Engineer: The surface this nanobody covers is a strand, a neighbouring helix and nearby loops on the N-terminal Rossmann domain of KARI from Effusibacillus. Numbering is sequential along each chain.

Target: MGDFAELKGKTVALLGYDNIAIEQAKKLRELGIKVIIGVREGWNEEAAKQDGFQVFNLHEAVAQADIIQVW

Starting nanobody: EVQLVESGGGLVQPGGSLRLSCAASGFTFSIAIMAWFRQAPGKEREGVSGIIIPVGSTYYADSVKGRFTISSDNAKNTVYLQMNSLRPEDTAVYYCARATRIRRGGTVYLSGDYWGKGTLVTVSS

Backbone model:
Amino acid sequence: MGDFAELKGKTVALLGYDNIAIEQAKKLRELGIKVIIGVREGWNEEAAKQDGFQVFNLHEAVAQADIIQVW
Amino acid sequence: EVQLVESGGGLVQPGGSLRLSCAASGFTFSIAIMAWFRQAPGKEREGVSGIIIPVGSTYYADSVKGRFTISSDNAKNTVYLQMNSLRPEDTAVYYCARATRIRRGGTVYLSGDYWGKGTLVTVSS
């Protein structure tokens, strides 16, 4: 996250919600950055929802995000 | 382990074309962000183009827009860079990379050190 200043006021989409993605999502939220989670069928969307993140399918997440990340 | 193998570089005259290929393995290609970077002699490596594989969205540096086209063949886990209207300043080693993130304006960030050995493109008379 060496460029979090550039993320101010932006929406970041993380594609997937595995162990690494979870840590990154929580760090970004702690920094005040809007984070959404993109998933496809069979992915762990319930954990993301339980952690308080909005969840979208991959196309929807990419379409509304300013920055797309994969971990 | 992650492997990225570039091919298709060579010597070409100004105004010519080349198509680079990058065969990828060792990770889930279907959700990856893939990118091409280049490094000219004495210069820092710069992002050229990126693609968000699952949705097909593409991104380009201003210096190559309209001349270069990134694409993929997802069944073959392969990314391409079609380079047209080549100029001497396009001379560089071109690297395929798995990116960590891509900004809507085209900035591409590498995922760790996952990039290939590169393929040399020389544009000269």
């Amino acid at each position: 996250m060496g460029d979090f200043a550039e993320l101010k006021g932006k929406t970041v989409a993380l594609l997937g919600y595995d162990n690494i993605a979870i840590e990154q999502a929580k760090k970004l939220r702690e920094l005040g950055i809007k984070v959404i989670i993109g998933v496809r069928e069979g992915w762990n969307e319930e954990a993301a929802k339980q952690d308080g993140f909005q969840v979208f399918n991959l196309h929807e997440a990419v379409a509304q995000a300013d920055i797309i990340q994969v971990w | 382990e992650v492997q990225l193998v570039e091919s298709g570089g060579g010597l070409v005259q100004p105004g010519g074309s080349l198509r680079l290929s990058c065969a990828a393995s060792g990770f889930t290609f279907s959700i990856a962000i893939m990118a091409w970077f280049r490094q000219a002699p004495g210069k820092e490596r710069e992002g050229v183009s990126g693609i968000i594989i699952p949705v097909g969205s593409t991104y380009y540096a201003d210096s190559v827009k309209g001349r270069f086209t990134i694409s993929s063949d997802n069944a073959k886990n392969t990314v391409y860079l079609q380079m047209n209207s080549l100029r001497p300043e396009d001379t560089a080693v071109y690297y395929c990379a798995r990116a960590t993130r891509i900004r809507r304006g085209g900035t591409v960030y590498l995922s760790g050190d996952y990039w290939g050995k590169g393929t040399l493109v020389t544009v000269s008379s």

Analyst: Every structure and binding outcome here is computed, not measured. The binder's CDR3 pairs its backbone with target Asp66, Ile68 and Val70, CDR2 rests against target Val62, and CDR1 touches target Trp43.

Engineer: Can I order Val55Leu/Tyr109Asn without losing binding?

Analyst: No, predicted binding drops. Val55 in CDR2 lies against target Val62, and Tyr109 in CDR3 hydrogen-bonds to target Glu6. The variant has no reliable pose, so neither substitution can be singled out.

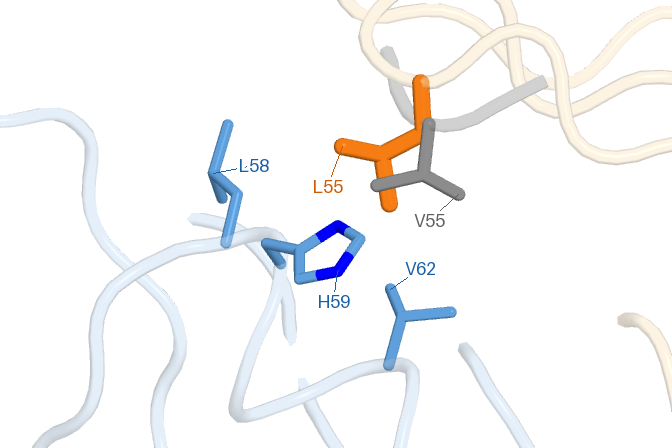
Val55Leu near target Leu58, His59 and Val62, with the old side chain gray, the new orange and the target blue. These views use one predicted model apiece and draw its polar contacts as dashes; only those that persist from model to model count as bonds in the text.

Engineer: How does Arg101Pro/Arg104Gly compare with the starting design?

Analyst: Its predicted affinity falls short. In CDR3, Arg101 touches target Ile67 and Gln69, while Arg104 hydrogen-bonds to the backbone of target Ala63, Ala65 and Asp66. No dependable pose emerges. Proline's constrained backbone or glycine's missing side chain could unsettle the loop.

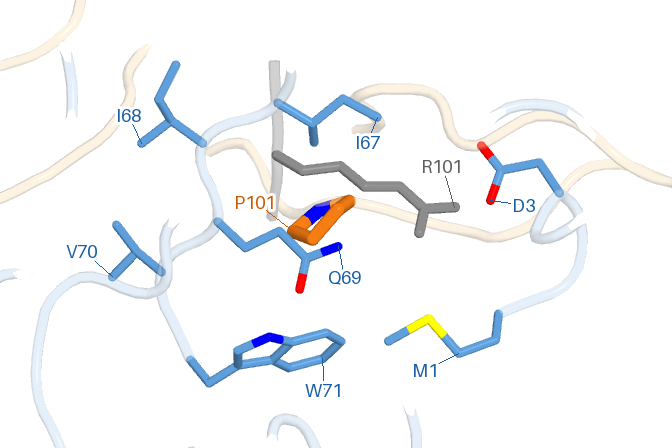
Arg101Pro, overlaid on the earlier pose, near target Ile67 and Gln69.

Engineer: Estimate whether Thr100Ile/Arg101Tyr improves, impairs or maintains binding.

Analyst: It likely impairs it. Thr100 pairs with the backbone of target Val70 and leans on target Trp71. Two more hydrophobic side chains may fit this strand poorly, but the variant's placement is too uncertain to tell.

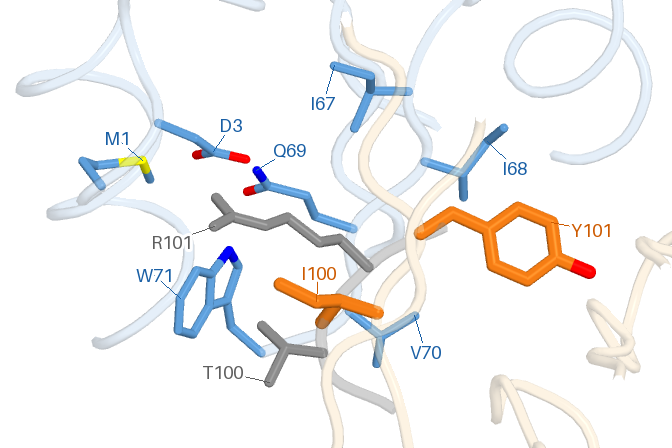
Thr100Ile/Arg101Tyr, overlaid on the earlier pose, along target Ile67 to Trp71.

Engineer: Does Thr100Val/Ile102Tyr do anything to binding?

Analyst: Not really, it is predicted to be neutral. Both positions lose steady contact, including their backbone bonds to target Val70 and Ile68. The binder shifts and its Val55 meets target Lys27, so this may be a different fit. The starting design stays.

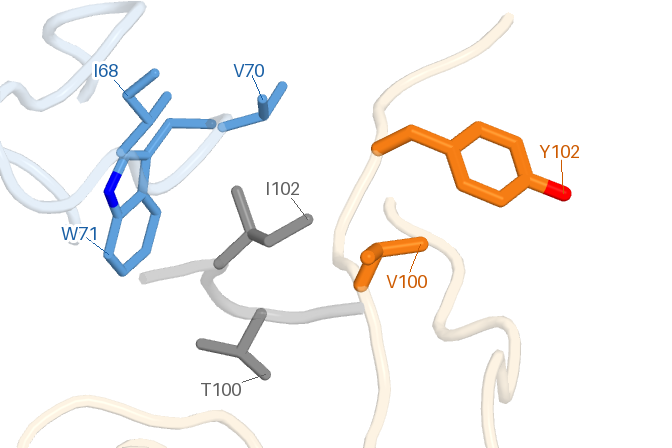
Thr100Val/Ile102Tyr with target Ile68, Val70 and Trp71.

Engineer: Is Ile31Thr/Ile102Gly safe to order?

Analyst: No, binding likely drops. Ile31 in CDR1 sits against target Trp43, and Ile102 pairs with target Ile68. The variant finds no convincing pose. Threonine offers less hydrophobic surface, and glycine may loosen the strand.

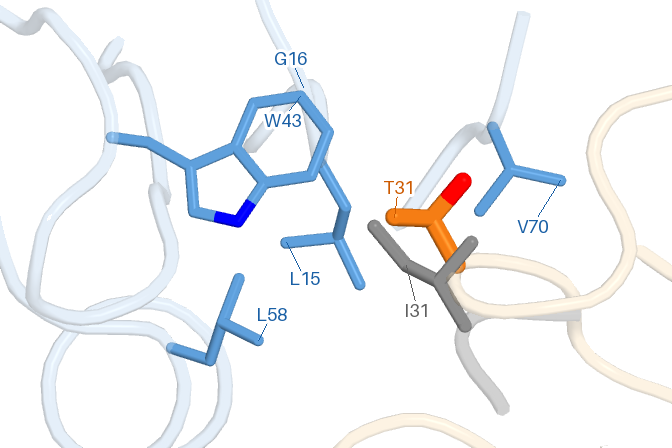
Ile31Thr near target Leu15, Trp43, Leu58 and Val70.

Engineer: How does Arg103His/Tyr109Pro compare?

Analyst: It outperforms the start in the predictions and becomes the best design so far. Arg103 has a salt bridge to target Glu6 but sits near the positive target Lys10, whereas histidine rests on target Ile67. Pro109 gives up tyrosine's bond to target Glu6. The pose shifts, bringing binder Ser30 and Ile31 to target Arg40, and Ile31 to target Leu58. Less repulsion and closer CDR1 contact may both help.

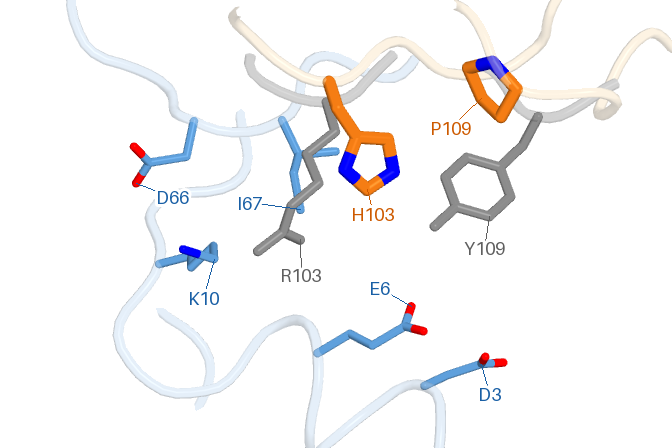
Arg103His/Tyr109Pro near target Glu6, Lys10 and Ile67.

Engineer: What is your estimate for Pro54Ala/Ser57Asp/His103Lys?

Analyst: It likely improves binding, and all three carry forward. Their contacts hardly change: position 54 on target Leu58, 57 grazing target Val62, and 103 on target Ile67. Elsewhere, binder Arg101 gains a salt bridge to target Glu6, and Arg104 settles on target Val62 and Ile68. That may outweigh lost contacts from CDR1 to target Arg40 and from binder Ile52 to target Val62.

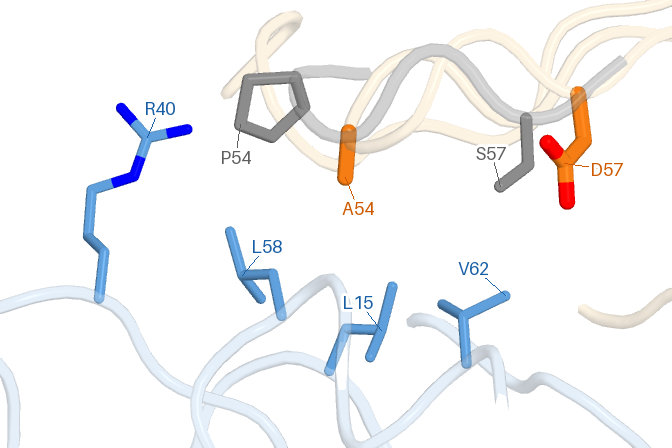
Pro54Ala/Ser57Asp near target Leu58 and Val62.

Engineer: Does Ile52Asn/Arg101Trp/Ile102Leu affect binding?

Analyst: Yes, it sharply weakens predicted binding, leaving no trustworthy pose. Asparagine puts a polar group where Ile52 in CDR2 meets target Ile68. Tryptophan cannot keep Arg101's salt bridges to target Asp3 and Glu6, and leucine alters a strand-pairing residue. Any could contribute.

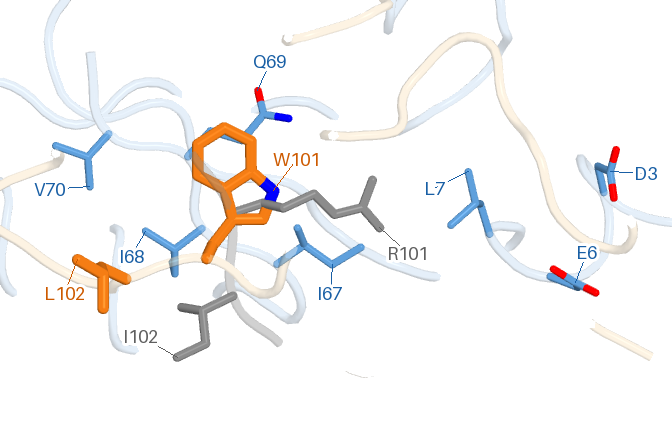
Arg101Trp/Ile102Leu near target Asp3, Glu6, Ile68 and Gln69.

Engineer: Can I order Ser30Glu/Lys103Arg without losing binding?

Analyst: Yes, predicted binding improves, making this the best design so far. Ser30 hydrogen-bonds to target Arg40, whereas glutamate lies against it and forms a salt bridge. Position 103 stays on target Ile67, so the new charge pair is the likelier explanation, though it is not isolated.

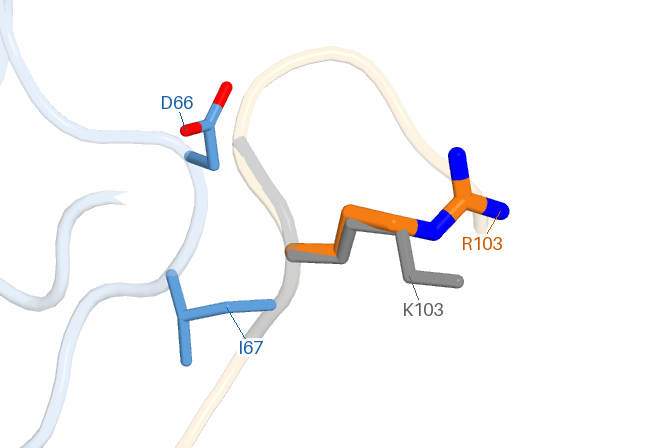
Lys103Arg beside target Asp66 and Ile67.

Engineer: How does Arg101Val/Arg104Gly compare with that?

Analyst: Its computed affinity falls far short. Arg101's salt bridge to target Asp3 disappears, as does Arg104's hold on target Val62 through Asp66. The strand appears to slip: Val101 takes over from Ile102 in pairing with target Ile68, and Thr100 leaves target Val70 and Trp71. New backbone contacts apparently fail to compensate.

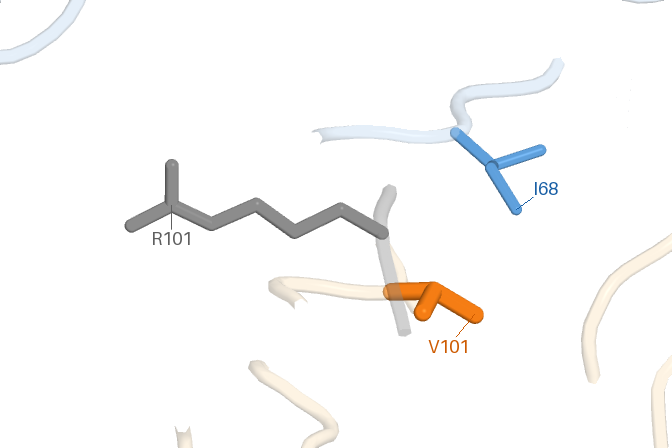
Arg101Val near target Ile68, with the old binder overlaid on the new pose.

Engineer: Would Ile52Leu/Arg101Ser improve, impair or maintain binding?

Analyst: It likely improves it, and both substitutions are kept. Ile52 only grazes target Val62 and Ile68, while leucine nestles against both. Ser101 merely brushes the strand, giving up the salt bridge to target Asp3, and binder Ile33 loses target Ile68. Better hydrophobic fit at 52 may outweigh those losses.

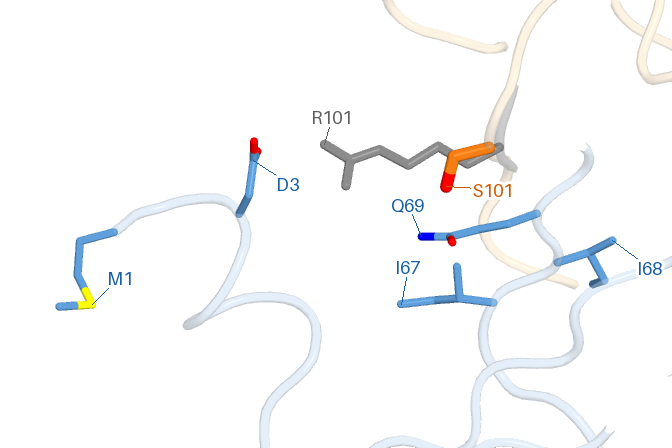
Arg101Ser near target Asp3, Ile67, Ile68 and Gln69.

Engineer: Does Val55Leu/Arg103Tyr change binding at all?

Analyst: Yes, it is predicted to weaken it greatly. Leu55 adds target Leu58 to valine's contacts with His59 and Val62, and Tyr103 lies on target Ile67, which arginine only brushes. However, binder Ile31 loses target Leu58, and Arg104 trades target Val62 for Ala65. The new side chains may displace more useful contacts.

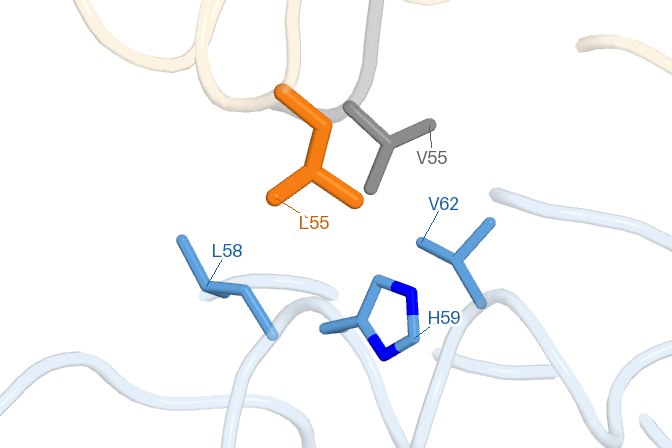
Val55Leu against target Leu58, His59 and Val62.

Engineer: Can I safely order Val55Trp/Arg103Gly/Arg104Asn?

Analyst: No, expected binding drops steeply, with no credible pose. Tryptophan may crowd target His59 and Val62, glycine may loosen CDR3, and asparagine lacks Arg104's reach toward the backbone of target Val62 and Ala65.

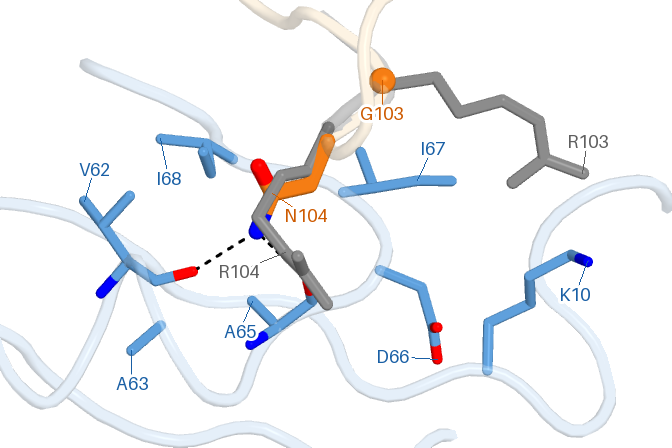
Arg103Gly/Arg104Asn near target Val62, Ala65, Asp66 and Ile67.

Engineer: How does Thr100Pro/Ile102Lys/Arg104Ser compare with the best design so far?

Analyst: It falls well short in the predictions. All three positions keep their backbone pairing, and Ser104 still bonds to target Ala65. But Pro100 loses target Trp71, and Ser104 loses target Val62 and Ile68. Backbone pairing alone seems insufficient.

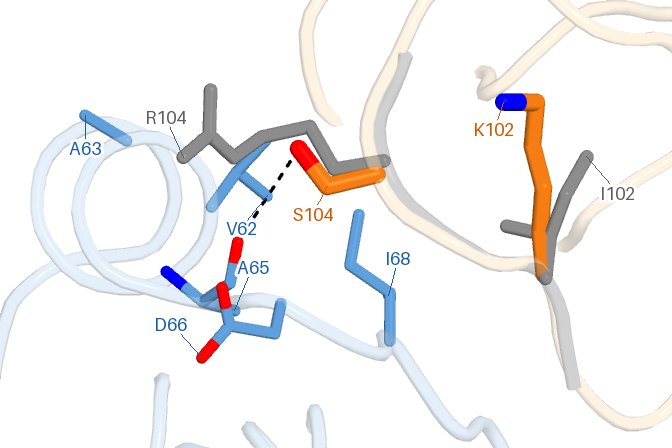
Ile102Lys/Arg104Ser near target Val62, Ala65, Asp66 and Ile68.

Engineer: Estimate the effect of Ala54Asn/Ser101Val.

Analyst: It likely impairs binding severely. Asn54 touches target Leu58 as alanine does, and Val101 makes firmer contact with target Gln69 than serine. A polar amide beside leucine may be costly, but the contacts do not explain so large a loss.

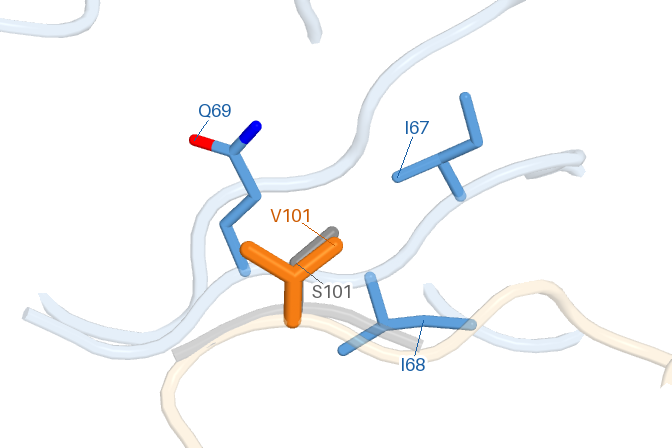
Ser101Val beside target Ile67, Ile68 and Gln69.

Engineer: Does Glu30Ser/Ala54Pro do anything to binding?

Analyst: Yes, it weakens predicted binding. Serine replaces Glu30's salt bridge to target Arg40 with a hydrogen bond and loses target Trp43, while Pro54 stays on target Leu58. This again suggests that glutamate helps, though proline may share the blame.

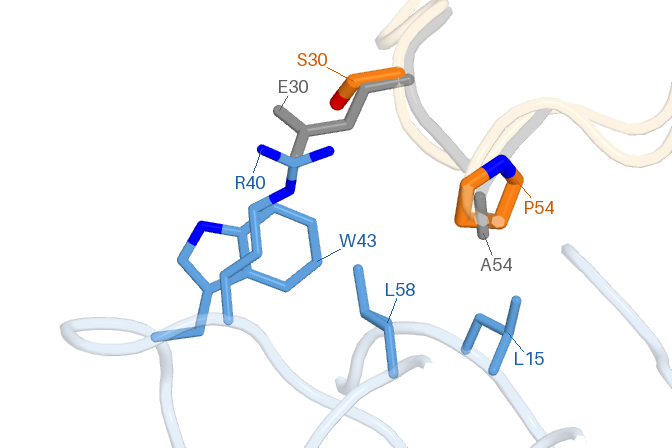
Glu30Ser/Ala54Pro near target Arg40, Trp43 and Leu58.

Engineer: Which design is best overall?

Analyst: The one carrying Ser30Glu/Ile52Leu/Pro54Ala/Ser57Asp/Arg101Ser/Tyr109Pro, with position 103 back at arginine. It is predicted to bind far better than the start, with a confidently modelled interface.

Final nanobody: EVQLVESGGGLVQPGGSLRLSCAASGFTFEIAIMAWFRQAPGKEREGVSGILIAVGDTYYADSVKGRFTISSDNAKNTVYLQMNSLRPEDTAVYYCARATSIRRGGTVPLSGDYWGKGTLVTVSS

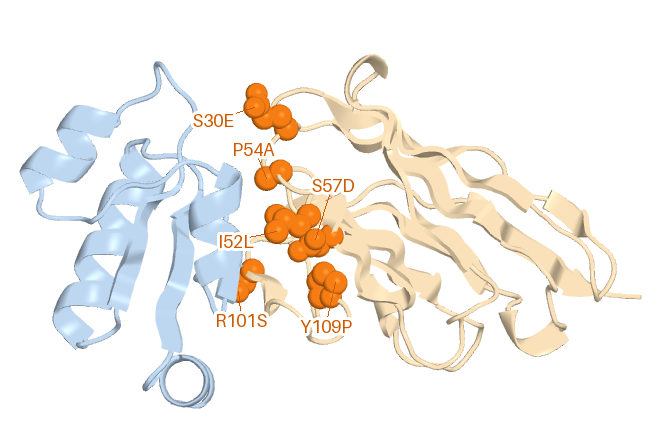
The final complex, with the target pale blue, the binder pale orange and the changed side chains as orange spheres.

Engineer: What does this target want from a binder?

Analyst: The predictions favor a CDR3 whose Thr100, Ile102 and Arg104 pair with the backbone of target Val70, Ile68 and Asp66. Side chains matter too: Thr100 meets target Trp71, and the long Arg104 lies across target Val62 and Ile68 while bonding to the backbone of Val62 and Ala65.

Around that strand, they favor modest hydrophobic residues: Ile31 against target Leu15, Trp43, Leu58 and Val70, Ile33 on target Val70, Leu52 on target Val62 and Ile68, Ala54 on target Leu58, and Val55 on target His59 and Val62. An acidic residue at binder position 30 complements target Arg40.

They argue against replacing Arg104, enlarging Val55, making position 52 or 54 polar, or putting hydrophobic residues at 101, where serine suffices. Every design changes several residues together, so these preferences remain inferences.